# Mutations in a nanobody designed against thiamine diphosphokinase

Target, thiamine diphosphokinase from Desulfobacterales (possibly a single domain): MRSIIFANGQMRILPSSIKPIEKNDIIIAADGGLRFCRKFNIIPNLIVGDLDSIDQTQLSEMEDKGVEIIKHPVRKDETDLELSLKVALDKGVSEIIILGALGARWDMTFSNALILAADYLKNMHVRLIDDYQEIICIKNNKKFFLKNHAGFMLSILPISGIAEGITMRGMEYELVNENLPMGSTRGLSNVIIDNDAFIQVNRGKLLVIINTKN

Starting binder, a nanobody (VHH): DVQLVESGGGLVQPGGSLRLSCAASGRTSDILDTGWFRQAPGKAREFVVAINANGGTKDAVSLEGRFTISRDNAKNTVYLQINSLRPEDTAVYYCASVVEYSSLSISDEDFYEYWGQGTLVTVSS

The site lay mostly in loops. The binder's CDR3 ran along target Lys143–Lys147, its CDR1 met Lys142 and His125, and its CDR2 reached Met1, Asn24, Gly92, Ser94 and Lys122–Met124. Numbering is sequential along each chain and follows no antibody scheme.

All structures and binding effects here are computed estimates, not measurements. Each mutant was made from, and compared with, the best design up to that point, called the working design.

## 1. S103A

Binder Ser103, in CDR3, paired its backbone with target Phe145 and hydrogen-bonded to the Lys147 backbone. With S103A, predicted target engagement fell far below that of the starting design, which was retained. No reliable binding arrangement emerged. Alanine lacks the hydroxyl that probably anchored the loop to Lys147.

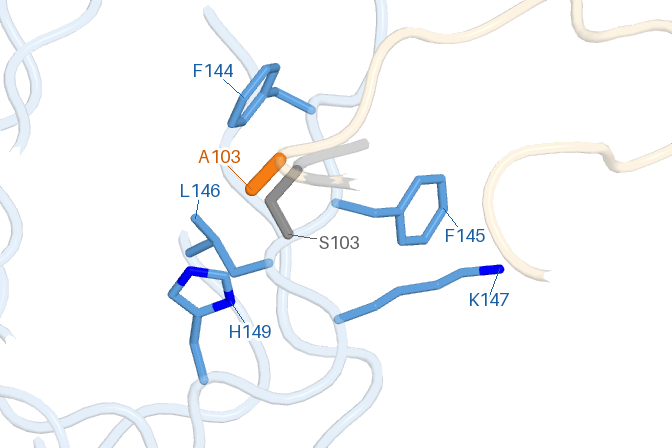
S103A near target Phe144–Lys147 and His149, with the old side chain gray, the new one orange and target residues blue. Here and below, any dashes link polar atoms that lie close in one sampled model; some don't hold up in repeat predictions, and the text doesn't count them.

## 2. I106V

Binder Ile106, in CDR3, grazed target Ser94. The I106V mutant was predicted to bind about as tightly as the working design and was set aside. Valine packed on target Glu95. CDR1 lost its links to target Lys142 and His125, while new contacts with Asn123 and Val93 may have compensated.

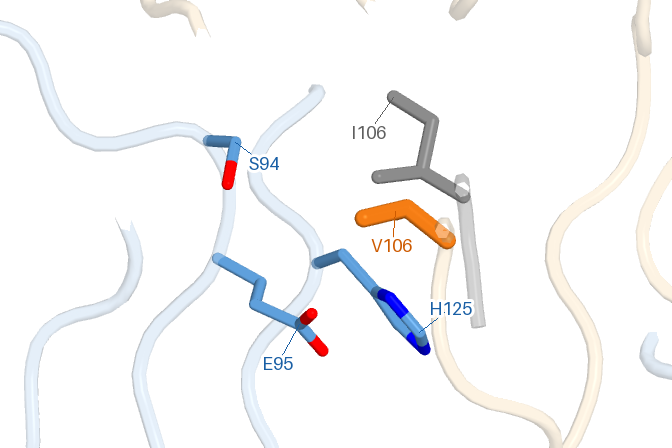
I106V near target Ser94, Glu95 and His125.

## 3. N54G and D110E

Binder Asn54, in CDR2, hydrogen-bonded to the target Lys122 backbone and packed on Asn123 and Met124; binder Asp110, in CDR3, had no persistent contact. With N54G and D110E, the binder appeared in the model to bind more tightly, and both were carried forward. Gly54 only brushed target Asn123, as Glu110 did Asn148, while binder Ser103 gained a hydrogen bond to the Phe145 backbone. This mutant alone could not separate the two mutations' contributions.

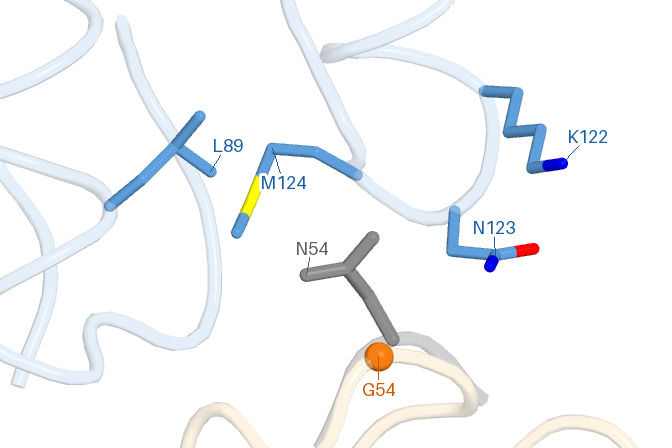
N54G near target Lys122, Asn123 and Met124.

## 4. S103T

Binder Ser103 now packed on target Phe144 and hydrogen-bonded to the backbone at Phe145 and Lys147. S103T improved predicted engagement and joined the working design. Threonine kept the backbone pairing and the bond to Lys147, and extended the packing to target Leu146 and His149. Its extra methyl probably filled space without sacrificing the hydroxyl.

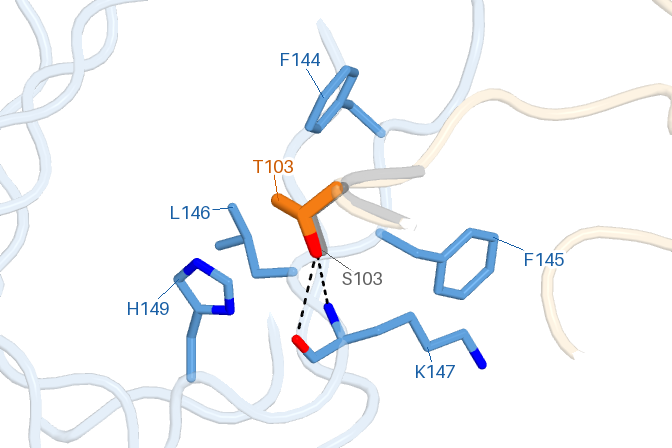
S103T near target Phe144–Lys147 and His149.

## 5. G56S

Binder Gly56, in CDR2, lay lightly against target Gly92, Val93 and Ser94. G56S was predicted to loosen binding greatly and was discarded. The model found no dependable placement for the binder. Even a small side chain may crowd this close approach or disfavor a backbone turn that suits glycine.

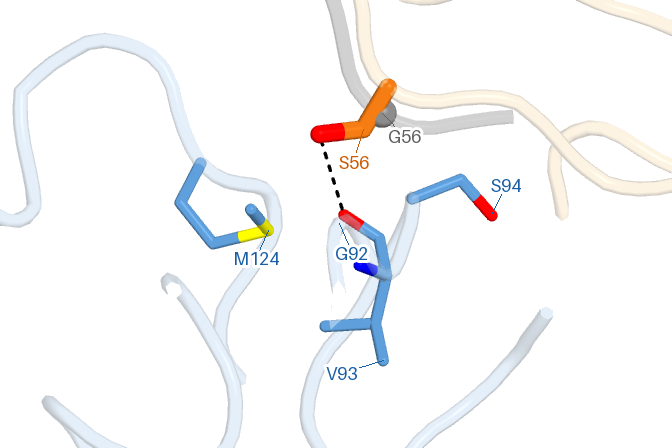
G56S near target Gly92–Ser94 and Met124.

## 6. E100K

Binder Glu100, in CDR3, packed on target Lys143 and Phe145 and hydrogen-bonded to the Lys143 backbone. With E100K, binding was computed to be less tight, so glutamate stayed. Lysine kept only the Phe145 packing, and hydrogen bonds from binder Gly54 to target Asn123 and binder Val99 to target Lys142 disappeared. A positive charge was probably unwelcome beside target Lys142 and Lys143.

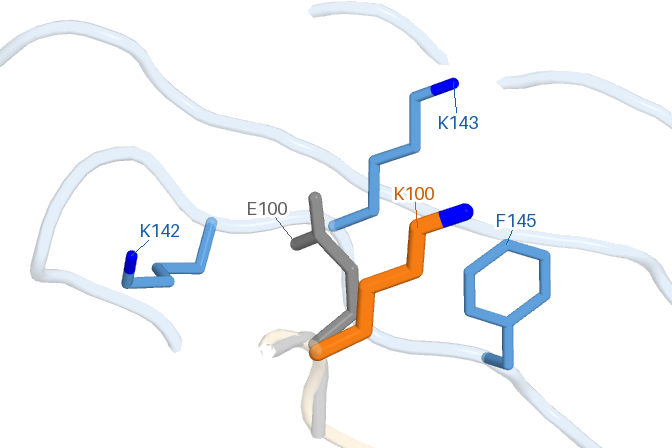
E100K near target Lys142, Lys143 and Phe145.

## 7. G56H

G56H placed an imidazole ring where binder Gly56 skimmed target Gly92–Ser94. Predicted engagement dropped far below that of the working design, which kept glycine. As with serine, no credible complex was obtained, suggesting that the position needed glycine's small size or backbone freedom.

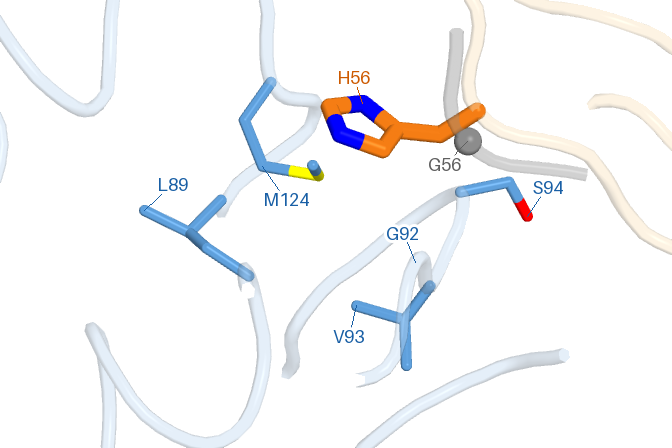
G56H near target Leu89, Gly92–Ser94 and Met124.

## 8. S102F

Binder Ser102, in CDR3, rested on target Phe145. The S102F mutant was expected to bind far more loosely and was dropped. Its position on the target could not be established. Although aromatic rings can stack, this one may have been too bulky between the residues pairing with the Phe145 backbone, binder Tyr101 and Thr103.

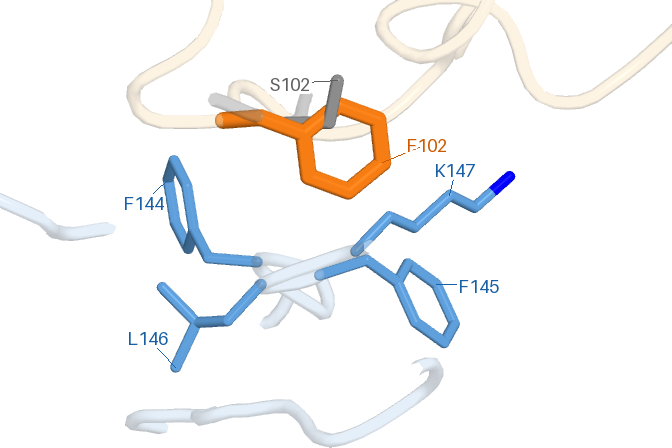
S102F near target Phe144–Lys147.

## 9. E110D

Binder Glu110 made only glancing contact with target Asn148. With the reversion E110D, the binder appeared about as tight in the model, and glutamate was retained. Aspartate found no lasting partner. This indifference suggested that N54G had supplied the gain in mutant 3.

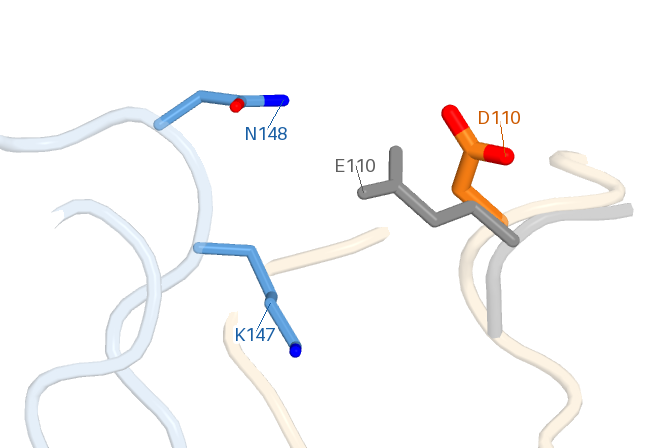
E110D near target Lys147 and Asn148.

## 10. F111L

Binder Phe111, in CDR3, sat at the edge of target His125. F111L left predicted engagement comparable to that of the working design and was not adopted. Leucine made no stable contact. Binder contacts with target Asn123 and Lys143 were lost and others formed with Ser94 and Asn148, so the ring itself seemed to contribute little.

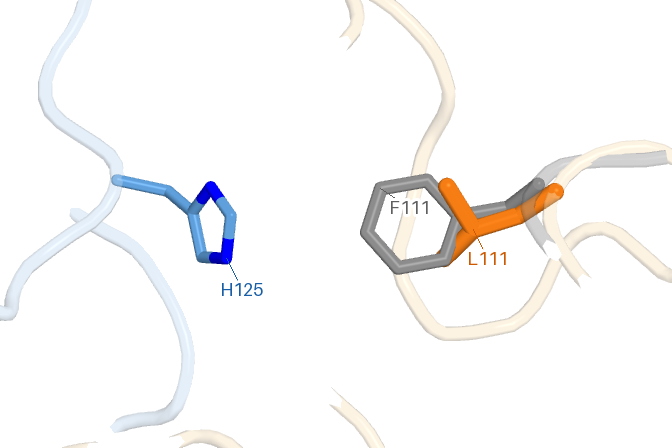
F111L near target His125.

## 11. S102A

S102A removed the hydroxyl of binder Ser102, which packed on target Phe145. The mutant was predicted to bind more loosely, and serine stayed. Alanine merely brushed target Phe144, Phe145 and Lys147. Together with S102F, this suggested a narrow size preference, with serine large enough to pack without crowding.

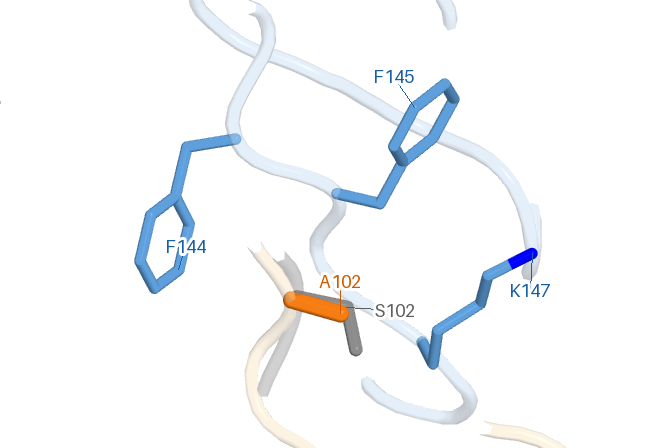
S102A near target Phe144, Phe145 and Lys147.

## 12. G54D

Binder Gly54 shared a backbone hydrogen bond with target Asn123 in the working design. With G54D, modelled binding was less tight, and glycine was kept. Aspartate packed on target Asn123 and Met124, much as asparagine had, but lost the backbone bond. Either side chain may have hindered the closer approach open to glycine.

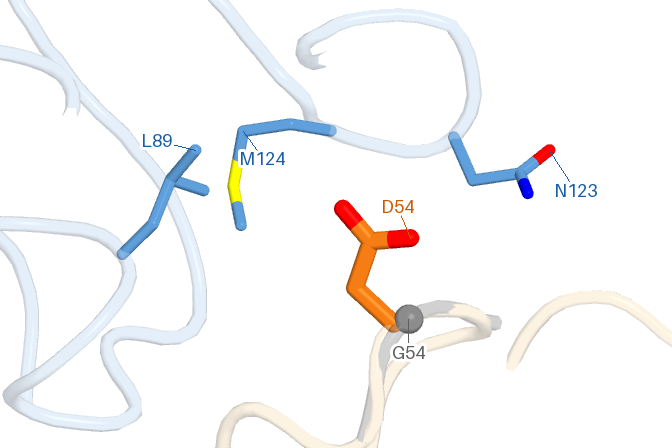
G54D near target Leu89, Asn123 and Met124.

## 13. D33T and K58H

Binder Asp33, in CDR1, hydrogen-bonded to target His125; binder Lys58, in CDR2, packed on target Met1 and formed a salt bridge with Glu22. Together, D33T and K58H sharply reduced predicted engagement, and neither was kept. Thr33 lost touch with the target, while His58 stayed on Met1 but traded the salt bridge for a hydrogen bond. The binder's Gly54 bond to Asn123 also went. Either mutation, or both, could have been responsible.

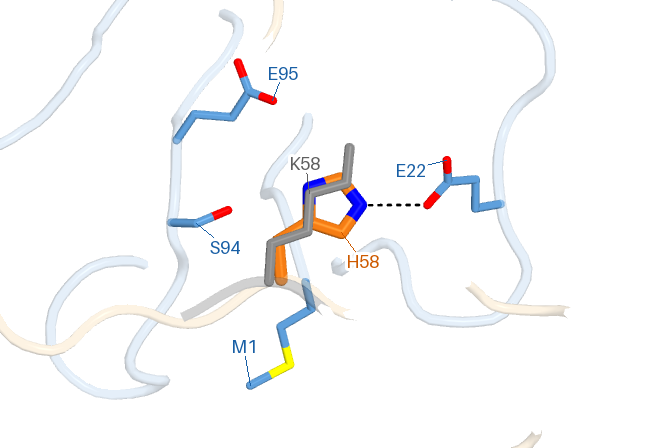
K58H near target Met1, Glu22, Ser94 and Glu95.

## 14. D33L

D33L replaced only binder Asp33, the partner of target His125. This mutant was predicted to bind far more loosely and was rejected. Leucine cannot hydrogen-bond through its side chain and made no sustained contact. Binder Asp30 also lost its salt bridge to target Lys142, and Gly54 its bond to Asn123. The Asp33 carboxylate therefore seemed important for seating the binder, and its loss may also have explained mutant 13.

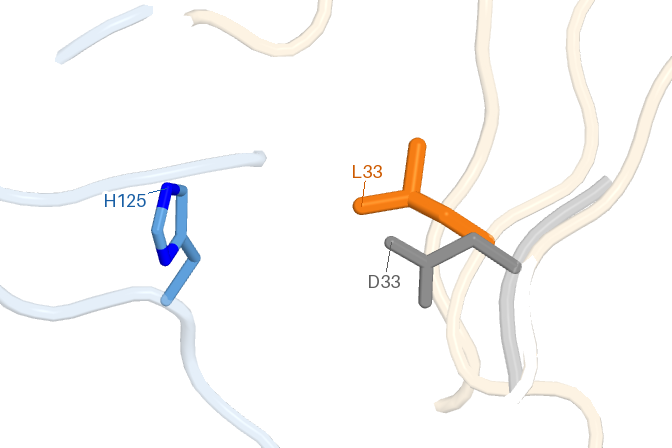
D33L near target His125.

## 15. T103Q

Binder Thr103 packed on target Phe144, Leu146 and His149 and hydrogen-bonded to the backbone at Phe145 and Lys147. With T103Q, computed binding appeared less tight, so threonine remained. Glutamine preserved these contacts and added packing on Lys147, although binder Gly54 lost its bond to target Asn123. The local contacts did not explain the decline; a longer, more flexible side chain may have been costlier to hold in place.

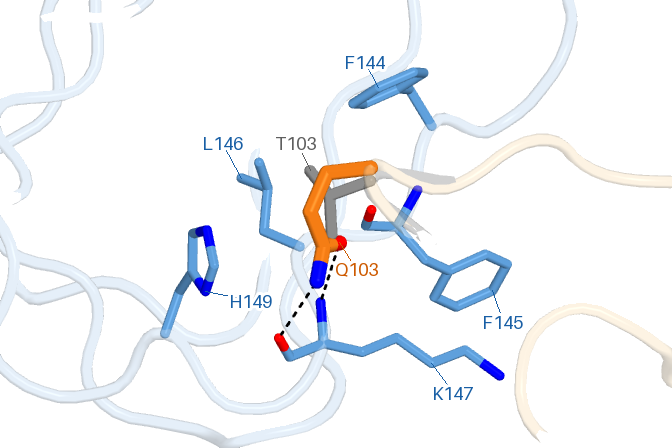
T103Q near target Phe144–Lys147 and His149.

## 16. L104Y

Binder Leu104, in CDR3, packed on target Lys147. L104Y improved predicted engagement and was carried forward. Tyrosine kept that packing and added a hydrogen bond to target Asn148, although binder Glu100 lost its bond to the Lys143 backbone. A ring with a polar tip probably suited both the lysine's long aliphatic stem and the neighboring amide.

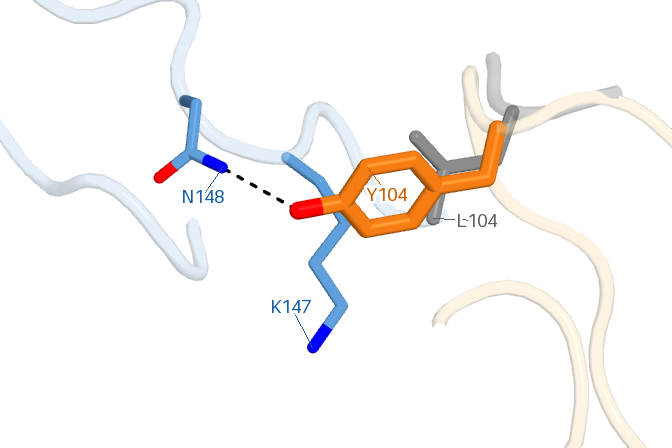
L104Y near target Lys147 and Asn148.

## Final design and preferences of the site

The best design combined N54G, S103T, L104Y and D110E. It was predicted to bind far better than the starting design, with a confidently modelled interface.

Final binder: DVQLVESGGGLVQPGGSLRLSCAASGRTSDILDTGWFRQAPGKAREFVVAINAGGGTKDAVSLEGRFTISRDNAKNTVYLQINSLRPEDTAVYYCASVVEYSTYSISDEEFYEYWGQGTLVTVSS

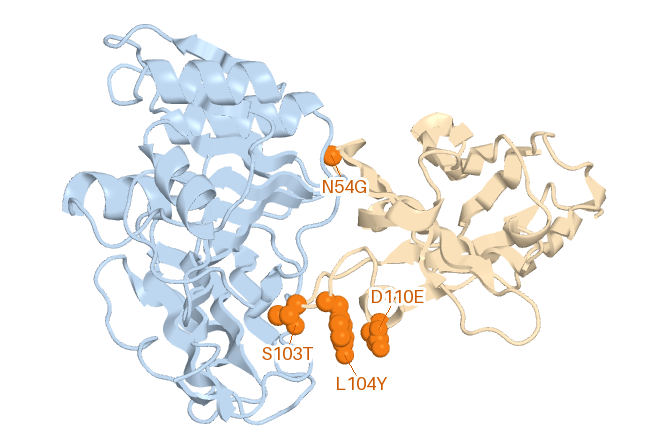
The final complex, with the target pale blue, the binder pale orange and side chains that differ from the start shown as orange spheres.

The predictions favored a CDR3 laid along target Lys143–His149, with binder Tyr101 and Thr103 pairing with the Phe145 backbone. Binder position 103 did best with a compact hydroxyl-bearing side chain, threonine above serine. Position 102 preferred serine, position 104 a tyrosine reaching target Lys147 and Asn148, and position 100 glutamate over lysine.

Elsewhere, the predictions favored binder Asp33 facing target His125, and glycine at binder positions 54 and 56, where CDR2 approached the target closely. The final model also retained salt bridges from binder Asp30 to target Lys142 and binder Lys58 to target Glu22, though neither residue was mutated alone. Binder positions 106, 110 and 111 tolerated the conservative changes tried. The largest predicted losses, and so the changes to avoid, came from adding a side chain at 56, putting a bulky ring at 102, or removing the hydroxyl at 103 or the carboxylate at 33.